Side-chain swaps in a minibinder against a Spartinivicinus transposase family protein

The target was a transposase family protein from Spartinivicinus, possibly a single domain of it.

Target sequence: MYDVDLFSKLLSLEHPWYIPAVHVDEQKRLIYIFIDFKDEAHFSCPICGESCSRYDKRTRKWRHLDTCDFKTYITAMVPRVNCSNHGCHSLMVDWANPRSRFTTSFEERVAEFSERYPIASLSRKFAISWTAVNNIVKRLAQQPNFG

Starting binder sequence: GRSRRSRRYRRRFYRFLFRLIQRIIERRRRGDDDFLGFSAEELEIVFEVLESFVEEFGDPRLLEAFLEAISQ

Modelled complex:
Amino acid sequence: MYDVDLFSKLLSLEHPWYIPAVHVDEQKRLIYIFIDFKDEAHFSCPICGESCSRYDKRTRKWRHLDTCDFKTYITAMVPRVNCSNHGCHSLMVDWANPRSRFTTSFEERVAEFSERYPIASLSRKFAISWTAVNNIVKRLAQQPNFG
Amino acid sequence: GRSRRSRRYRRRFYRFLFRLIQRIIERRRRGDDDFLGFSAEELEIVFEVLESFVEEFGDPRLLEAFLEAISQ
Repeated sequence: MYDVDLFSKLLSLEHPWYIPAVHVDEQKRLIYIFIDFKDEAHFSCPICGESCSRYDKRTRKWRHLDTCDFKTYITAMVPRVNCSNHGCHSLMVDWANPRSRFTTSFEERVAEFSERYPIASLSRKFAISWTAVNNIVKRLAQQPNFG
Repeated sequence: GRSRRSRRYRRRFYRFLFRLIQRIIERRRRGDDDFLGFSAEELEIVFEVLESFVEEFGDPRLLEAFLEAISQ
């Protein structure tokens, strides 16, 4: 399944995450990448490192960078774990910040071009709202190496 | 079969790759900023997968088209 292999490599996807399916809608120019985790996956509390059982899993969706002219979305099953000492926590995913609806790659690309383009132009070019662009730019402008 | 790559699945992936290559060519010809385009590292990954696909199933025209699309 070369489409799964392609996107797994493009995302640098590693165990326990895998792609069971990629859906390409040629007419609408959309790509949906589905991500799940292996049943044998072992989970640890992000606070103390103690082995945890999975509490549940919830579906999340993120806008990712386009694949050429195809809008590309990630849909993933994200586990929550139950730590005996620290309670229930959602696991972090490698491709996005916890509260964002955009992948880290998408946000970094928006921020990269924000040095040359105003927010309204970026909103049109990336096909997201003015508010979404503004929030991305503000958040990433707090990184240590901005001018 | 379901447990193996089907000829139908292979045909769909071949068409997808050909479309991808054509879009890379179109973007380069237009000369626009590539807001959402592949980085050089991502193109190398695309090439590696394409080469594997062509080696196993392929029509060398797909690989030739890709190399042409990324040449300077």

All structures and outcomes here were computed by a structure prediction model, and binding was never measured.

The first candidate was F16Y/D33N/F35N. F16, in the binder's first helix, lay against target L6 and T67. In the binder's loop, D33 formed a salt bridge with target R116, and F35 met target F113, Y117, K125 and F126. The combination was predicted to be damaging. It could not be placed reliably, possibly because asparagine supplied neither the charge nor the ring that this patch had accommodated.

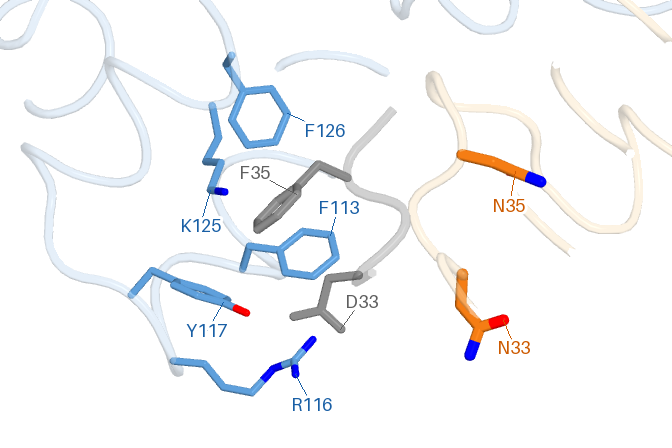
D33N and F35N laid onto the earlier pose near target F113, R116 and F126, with old side chains gray, new ones orange and target residues blue. Dashes in these pictures mark polar contacts in a single prediction; the text counts only contacts that most of the models share.

D33Y/I45F changed the same loop aspartate and a second-helix residue that touched target K9 and L10. It was inferior to the starting design by the score. No dependable pose emerged, and either larger ring could have been responsible.

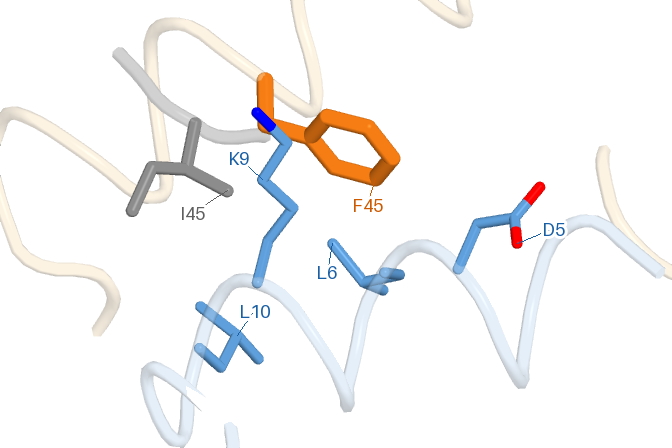
I45F beside target L6, K9 and L10.

R23Y/D33Y altered the first-helix arginine paired with target D69, along with the R116 partner. The swaps were predicted to be tolerated, without a gain, and were not kept. Y23 rested on target C68 and D69. Y33 made no lasting contact, but binder D34 took over the R116 salt bridge, which may have compensated.

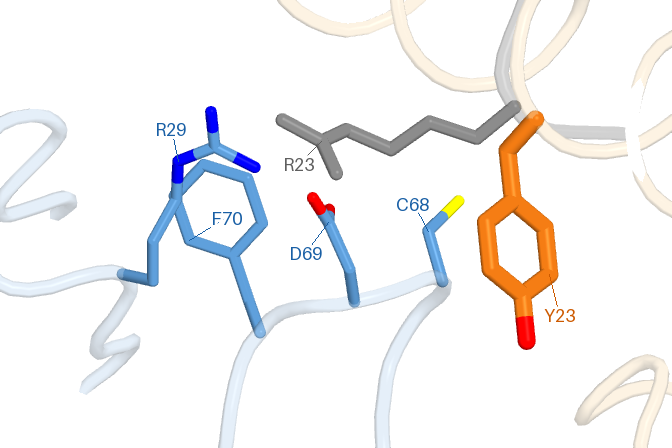
R23Y near target C68 and D69.

In R23A/E56P, the D69 partner changed together with a second-helix glutamate hydrogen-bonded to target Y2. This candidate was expected to reduce affinity, and its position was uncertain. Neither new side chain could make the original polar contact, and proline may have distorted the helix.

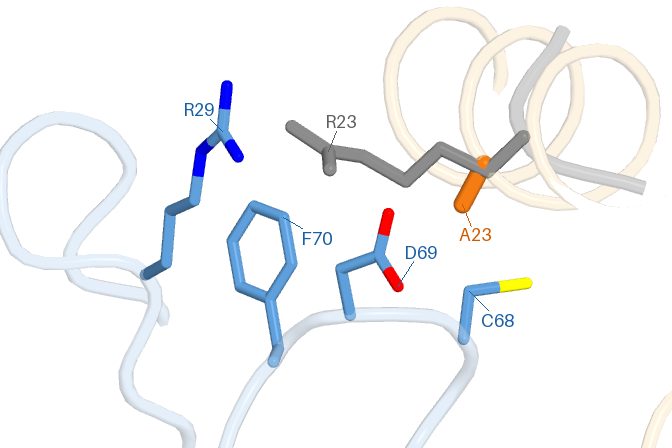
R23A laid onto the earlier pose near target C68 and D69.

F38Y/F53H/E56S involved a loop residue touching target L10 and second-helix residues touching target Y2. The result was a predicted loss. No pose was trustworthy, leaving it unclear whether the more polar rings or the shorter serine mattered.

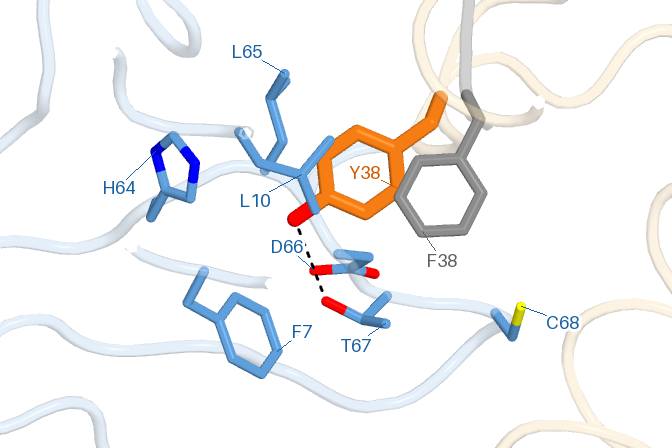
F38Y near target L10, L65 and T67.

F16L/L17M changed first-helix neighbors, of which F16 met target L6 and T67 and L17 had no regular partner. It was superior by the score and became the current lead. L16 grazed target F7, I31 and C68, and M17 brushed target L6, while the salt bridge from binder R19 to target E26 disappeared. These light contacts did not clearly explain the gain.

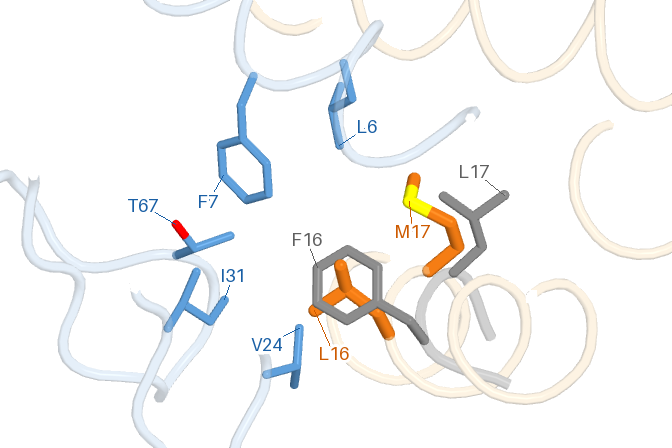
F16L and L17M among target L6, F7 and I31.

E42D/F57Y lay in the second helix, where E42 contacted target L10 and F57 contacted target Y2. The pair was expected to enhance affinity and was carried forward. D42 stayed against L10, Y57 had no consistent contact, and the loop lost backbone hydrogen bonds to target R109. Nothing in these contacts accounted for the improvement.

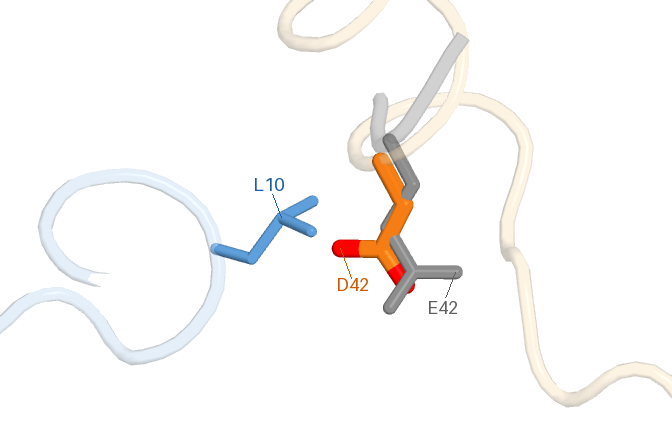
E42D next to target L10.

Y9R/R19Y altered the first helix. Y9 touched target M1, while R19 met target F70, paired with target D69 and sat near the like-charged target R29. The candidate was inferior to the current lead by the score. R9 and Y19 still reached M1 and F70, respectively. The lost salt bridge or the missing ring at position 9 might have contributed.

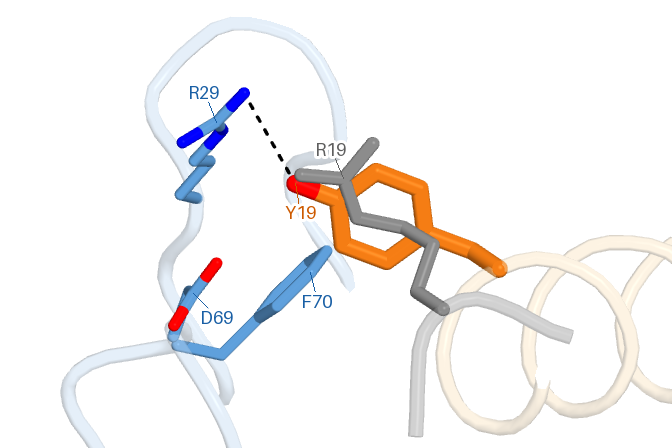
R19Y near target R29, D69 and F70.

M17K/G37S changed a first-helix residue that skimmed target L6 and a loop glycine that skimmed target L65 and R109. A large predicted loss followed. K17 formed a salt bridge with target D5 and S37 hydrogen-bonded to the backbone of target D66, but the binder shifted and lost contacts with target M1, Y2 and D3. The new polar bonds apparently did not make up for that displacement.

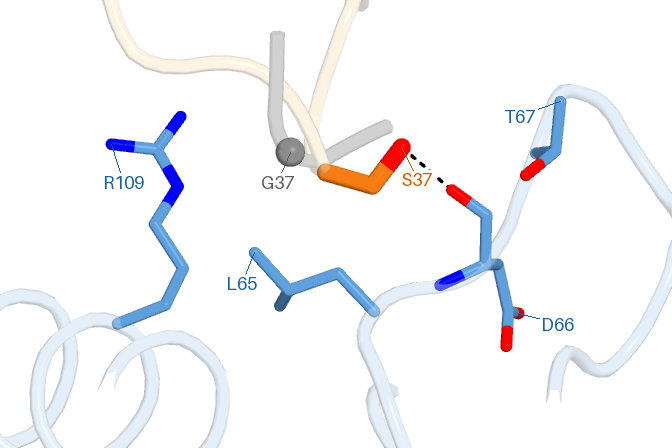
G37S beside target L65, D66 and R109.

F38Q/E56L replaced the loop ring lying on target L10 and T67 and the glutamate bonded to target Y2. It was predicted to be severely damaging. The model found no credible pose, plausibly because a nonpolar contact had become polar and a hydrogen-bonding side chain nonpolar.

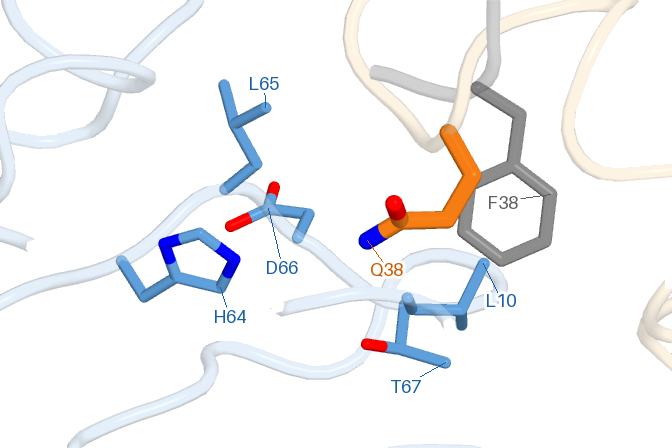
F38Q near target L10 and T67.

Y9R/V46I changed the tyrosine on target M1 and a second-helix valine at the edge of target L6. Affinity was expected to fall. Both new residues kept the same partners, so the contacts offered little explanation. Y9R had now appeared in two losing candidates, making it a suspect, although it was never tested alone.

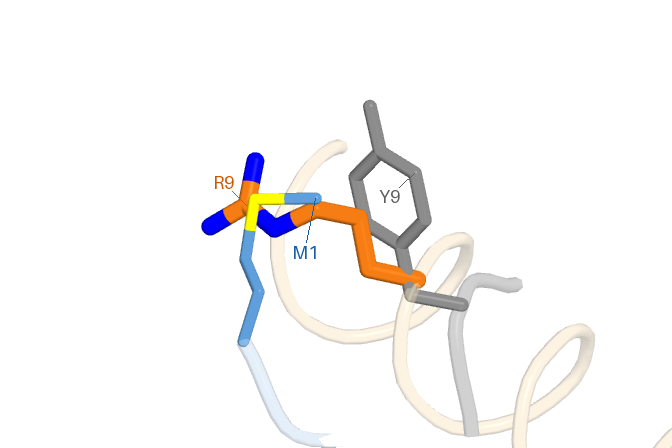
Y9R beside target M1.

R19Q, a single swap, replaced the arginine near target R29, D69 and F70. It gave a predicted gain and became the current lead. Q19 kept the F70 contact, binder L16 reached target V24, and binder L20 added target T67 and F70. Relief of repulsion from R29 probably outweighed the lost D69 salt bridge. R19Y had also removed the charge, but with a bulkier side chain and alongside Y9R.

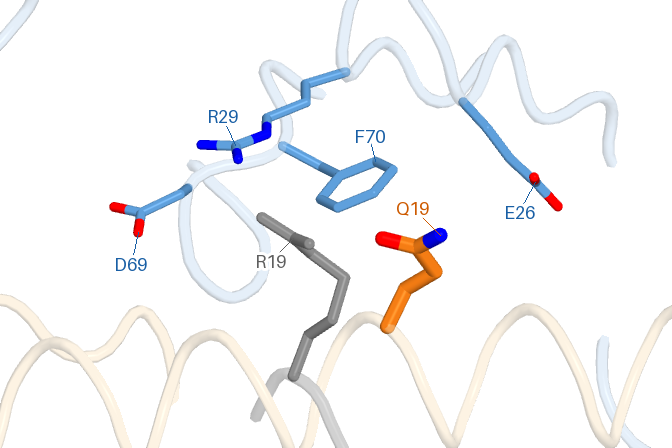
R19Q among target R29, D69 and F70.

In D34E/S52A/F53Y, the loop aspartate had engaged target F113, R116 and Y117, while S52, through its backbone, and F53 met target Y2 from the second helix. This candidate was superior by the score, and all its swaps were retained. E34 kept F113 and the R116 salt bridge without the Y117 hydrogen bond, and A52 and Y53 preserved the Y2 contacts. Alanine may have stabilized the helix, but no swap could be credited individually.

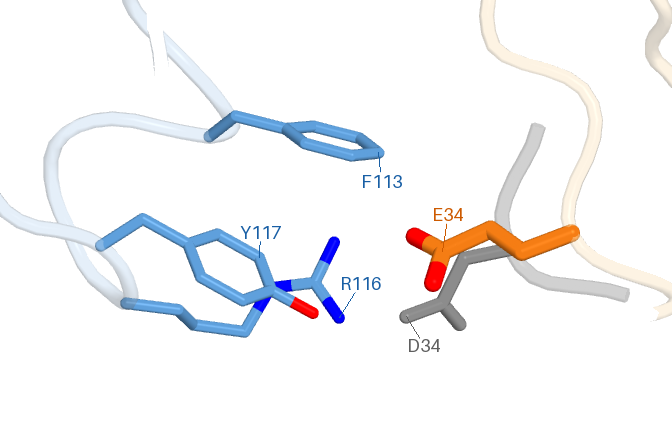
D34E near target F113, R116 and Y117.

F35R changed a loop residue whose only steady contact was by then a backbone hydrogen bond to target R109. It was expected to reduce affinity sharply. R35 kept that bond and touched target F113, but lay close to target R116, and binder E34 lost its contacts with both. A positive charge here probably repelled R116 and disrupted the neighboring salt bridge.

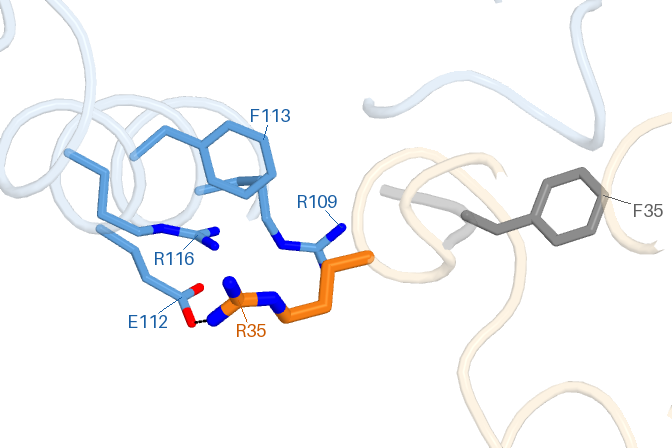
F35R near target R109, F113 and R116, with the old binder laid onto the new pose.

L36F/Y53M replaced the loop leucine against target F113, K125 and F126 and the tyrosine against target Y2. The candidate was far inferior by the score. F36 kept F126 but otherwise met target L65 and D66, M53 stayed on Y2, and binder L20 and R23 lost target F70. The larger loop residue may have unsettled the fit, though losing the ring at position 53 could also have mattered.

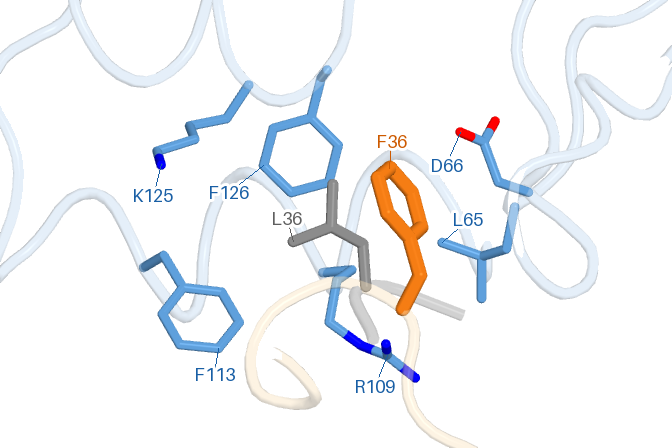
L36F among target L65, D66, F113 and F126.

L20T/F35W changed the first-helix leucine covering target T67, C68 and F70 and the loop residue bonded to target R109. The predicted loss was large, with no reliable placement. Threonine offered less nonpolar surface and suits helices less well, and tryptophan may have crowded the loop.

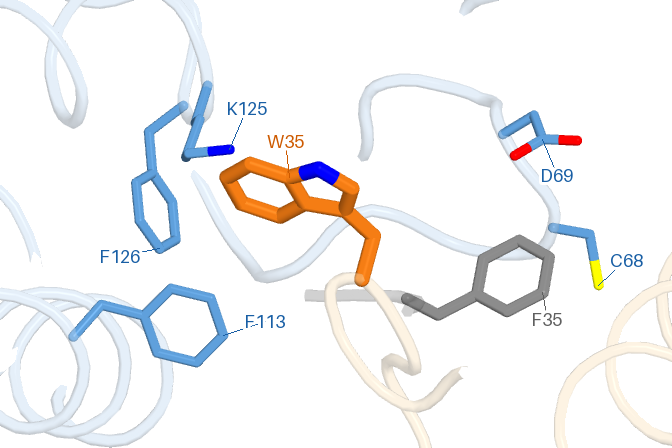
F35W near target F113, K125 and F126.

In R23E/D42E/V49I, R23 had paired with target D69 while touching target R29, C68 and F70. In the second helix, D42 met target L10, and V49 met target Y2 and L6. The set was predicted to be highly damaging, and its pose was unresolved. Placing a negative charge beside D69 was a plausible cause, but was not isolated.

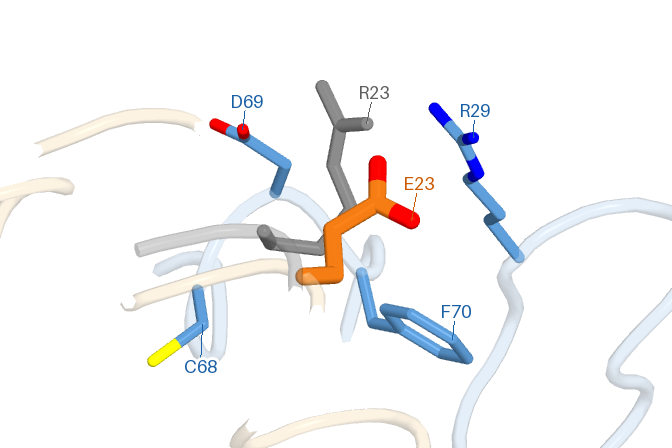
R23E laid onto the earlier pose near target R29, D69 and F70.

Y9E/R23H/F35L altered the binder's partners for target M1, D69 and R109. Affinity was expected to drop substantially. E9 only grazed M1, H23 touched target C68 and D69 without a salt bridge, and L35 kept its backbone bond. Binder R27 also lost its salt bridge to D69, so weaker anchoring of the first helix may have been responsible.

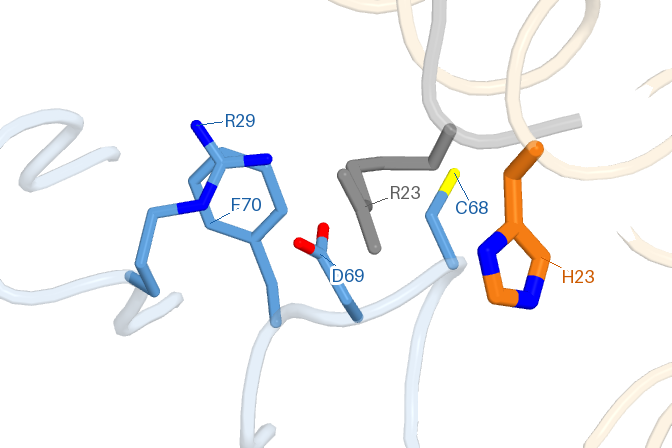
R23H near target C68 and D69.

The best design overall carried F16L/L17M/R19Q/D34E/E42D/S52A/F53Y/F57Y. It was far superior to the starting design by the score, and its interface was predicted with confidence.

Final binder sequence: GRSRRSRRYRRRFYRLMFQLIQRIIERRRRGDDEFLGFSAEDLEIVFEVLEAYVEEYGDPRLLEAFLEAISQ

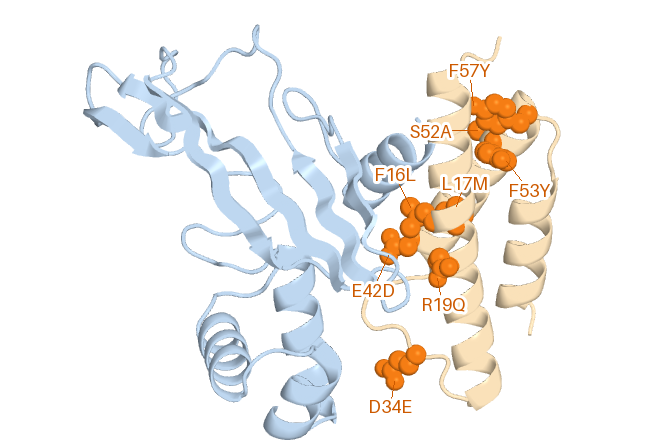
The final complex, with the target pale blue, the binder pale orange and side chains that differ from the start as orange spheres.

The predictions favored a binder that covered the target's nonpolar surface with both helices and the loop. Near target M1, Y2 and D3, the preferred design had aromatic residues at binder positions 9, 13, 53 and 57, with E56 hydrogen-bonded to Y2. Binder F38, I45 and V49 supplied hydrophobic cover along target L6, K9 and L10. Leucines at binder positions 16, 20 and 36 met target V24, the T67 to F70 loop and the F113/F126 patch, respectively.

Charge placement also counted. The predictions favored arginines at binder positions 23 and 27 for target D69, although tyrosine at 23 was tolerated in one early combination. They also favored neutral glutamine at 19 near target R29, an acidic residue at 34 for target R116, and keeping phenylalanine at 35. The clearest thing to avoid was arginine at 35. Less certainly, since these swaps came in groups, the predictions argued against charges at 9 or 17, polar residues at 20 or 38, a larger side chain at 36, an acid at 23 and replacing E56.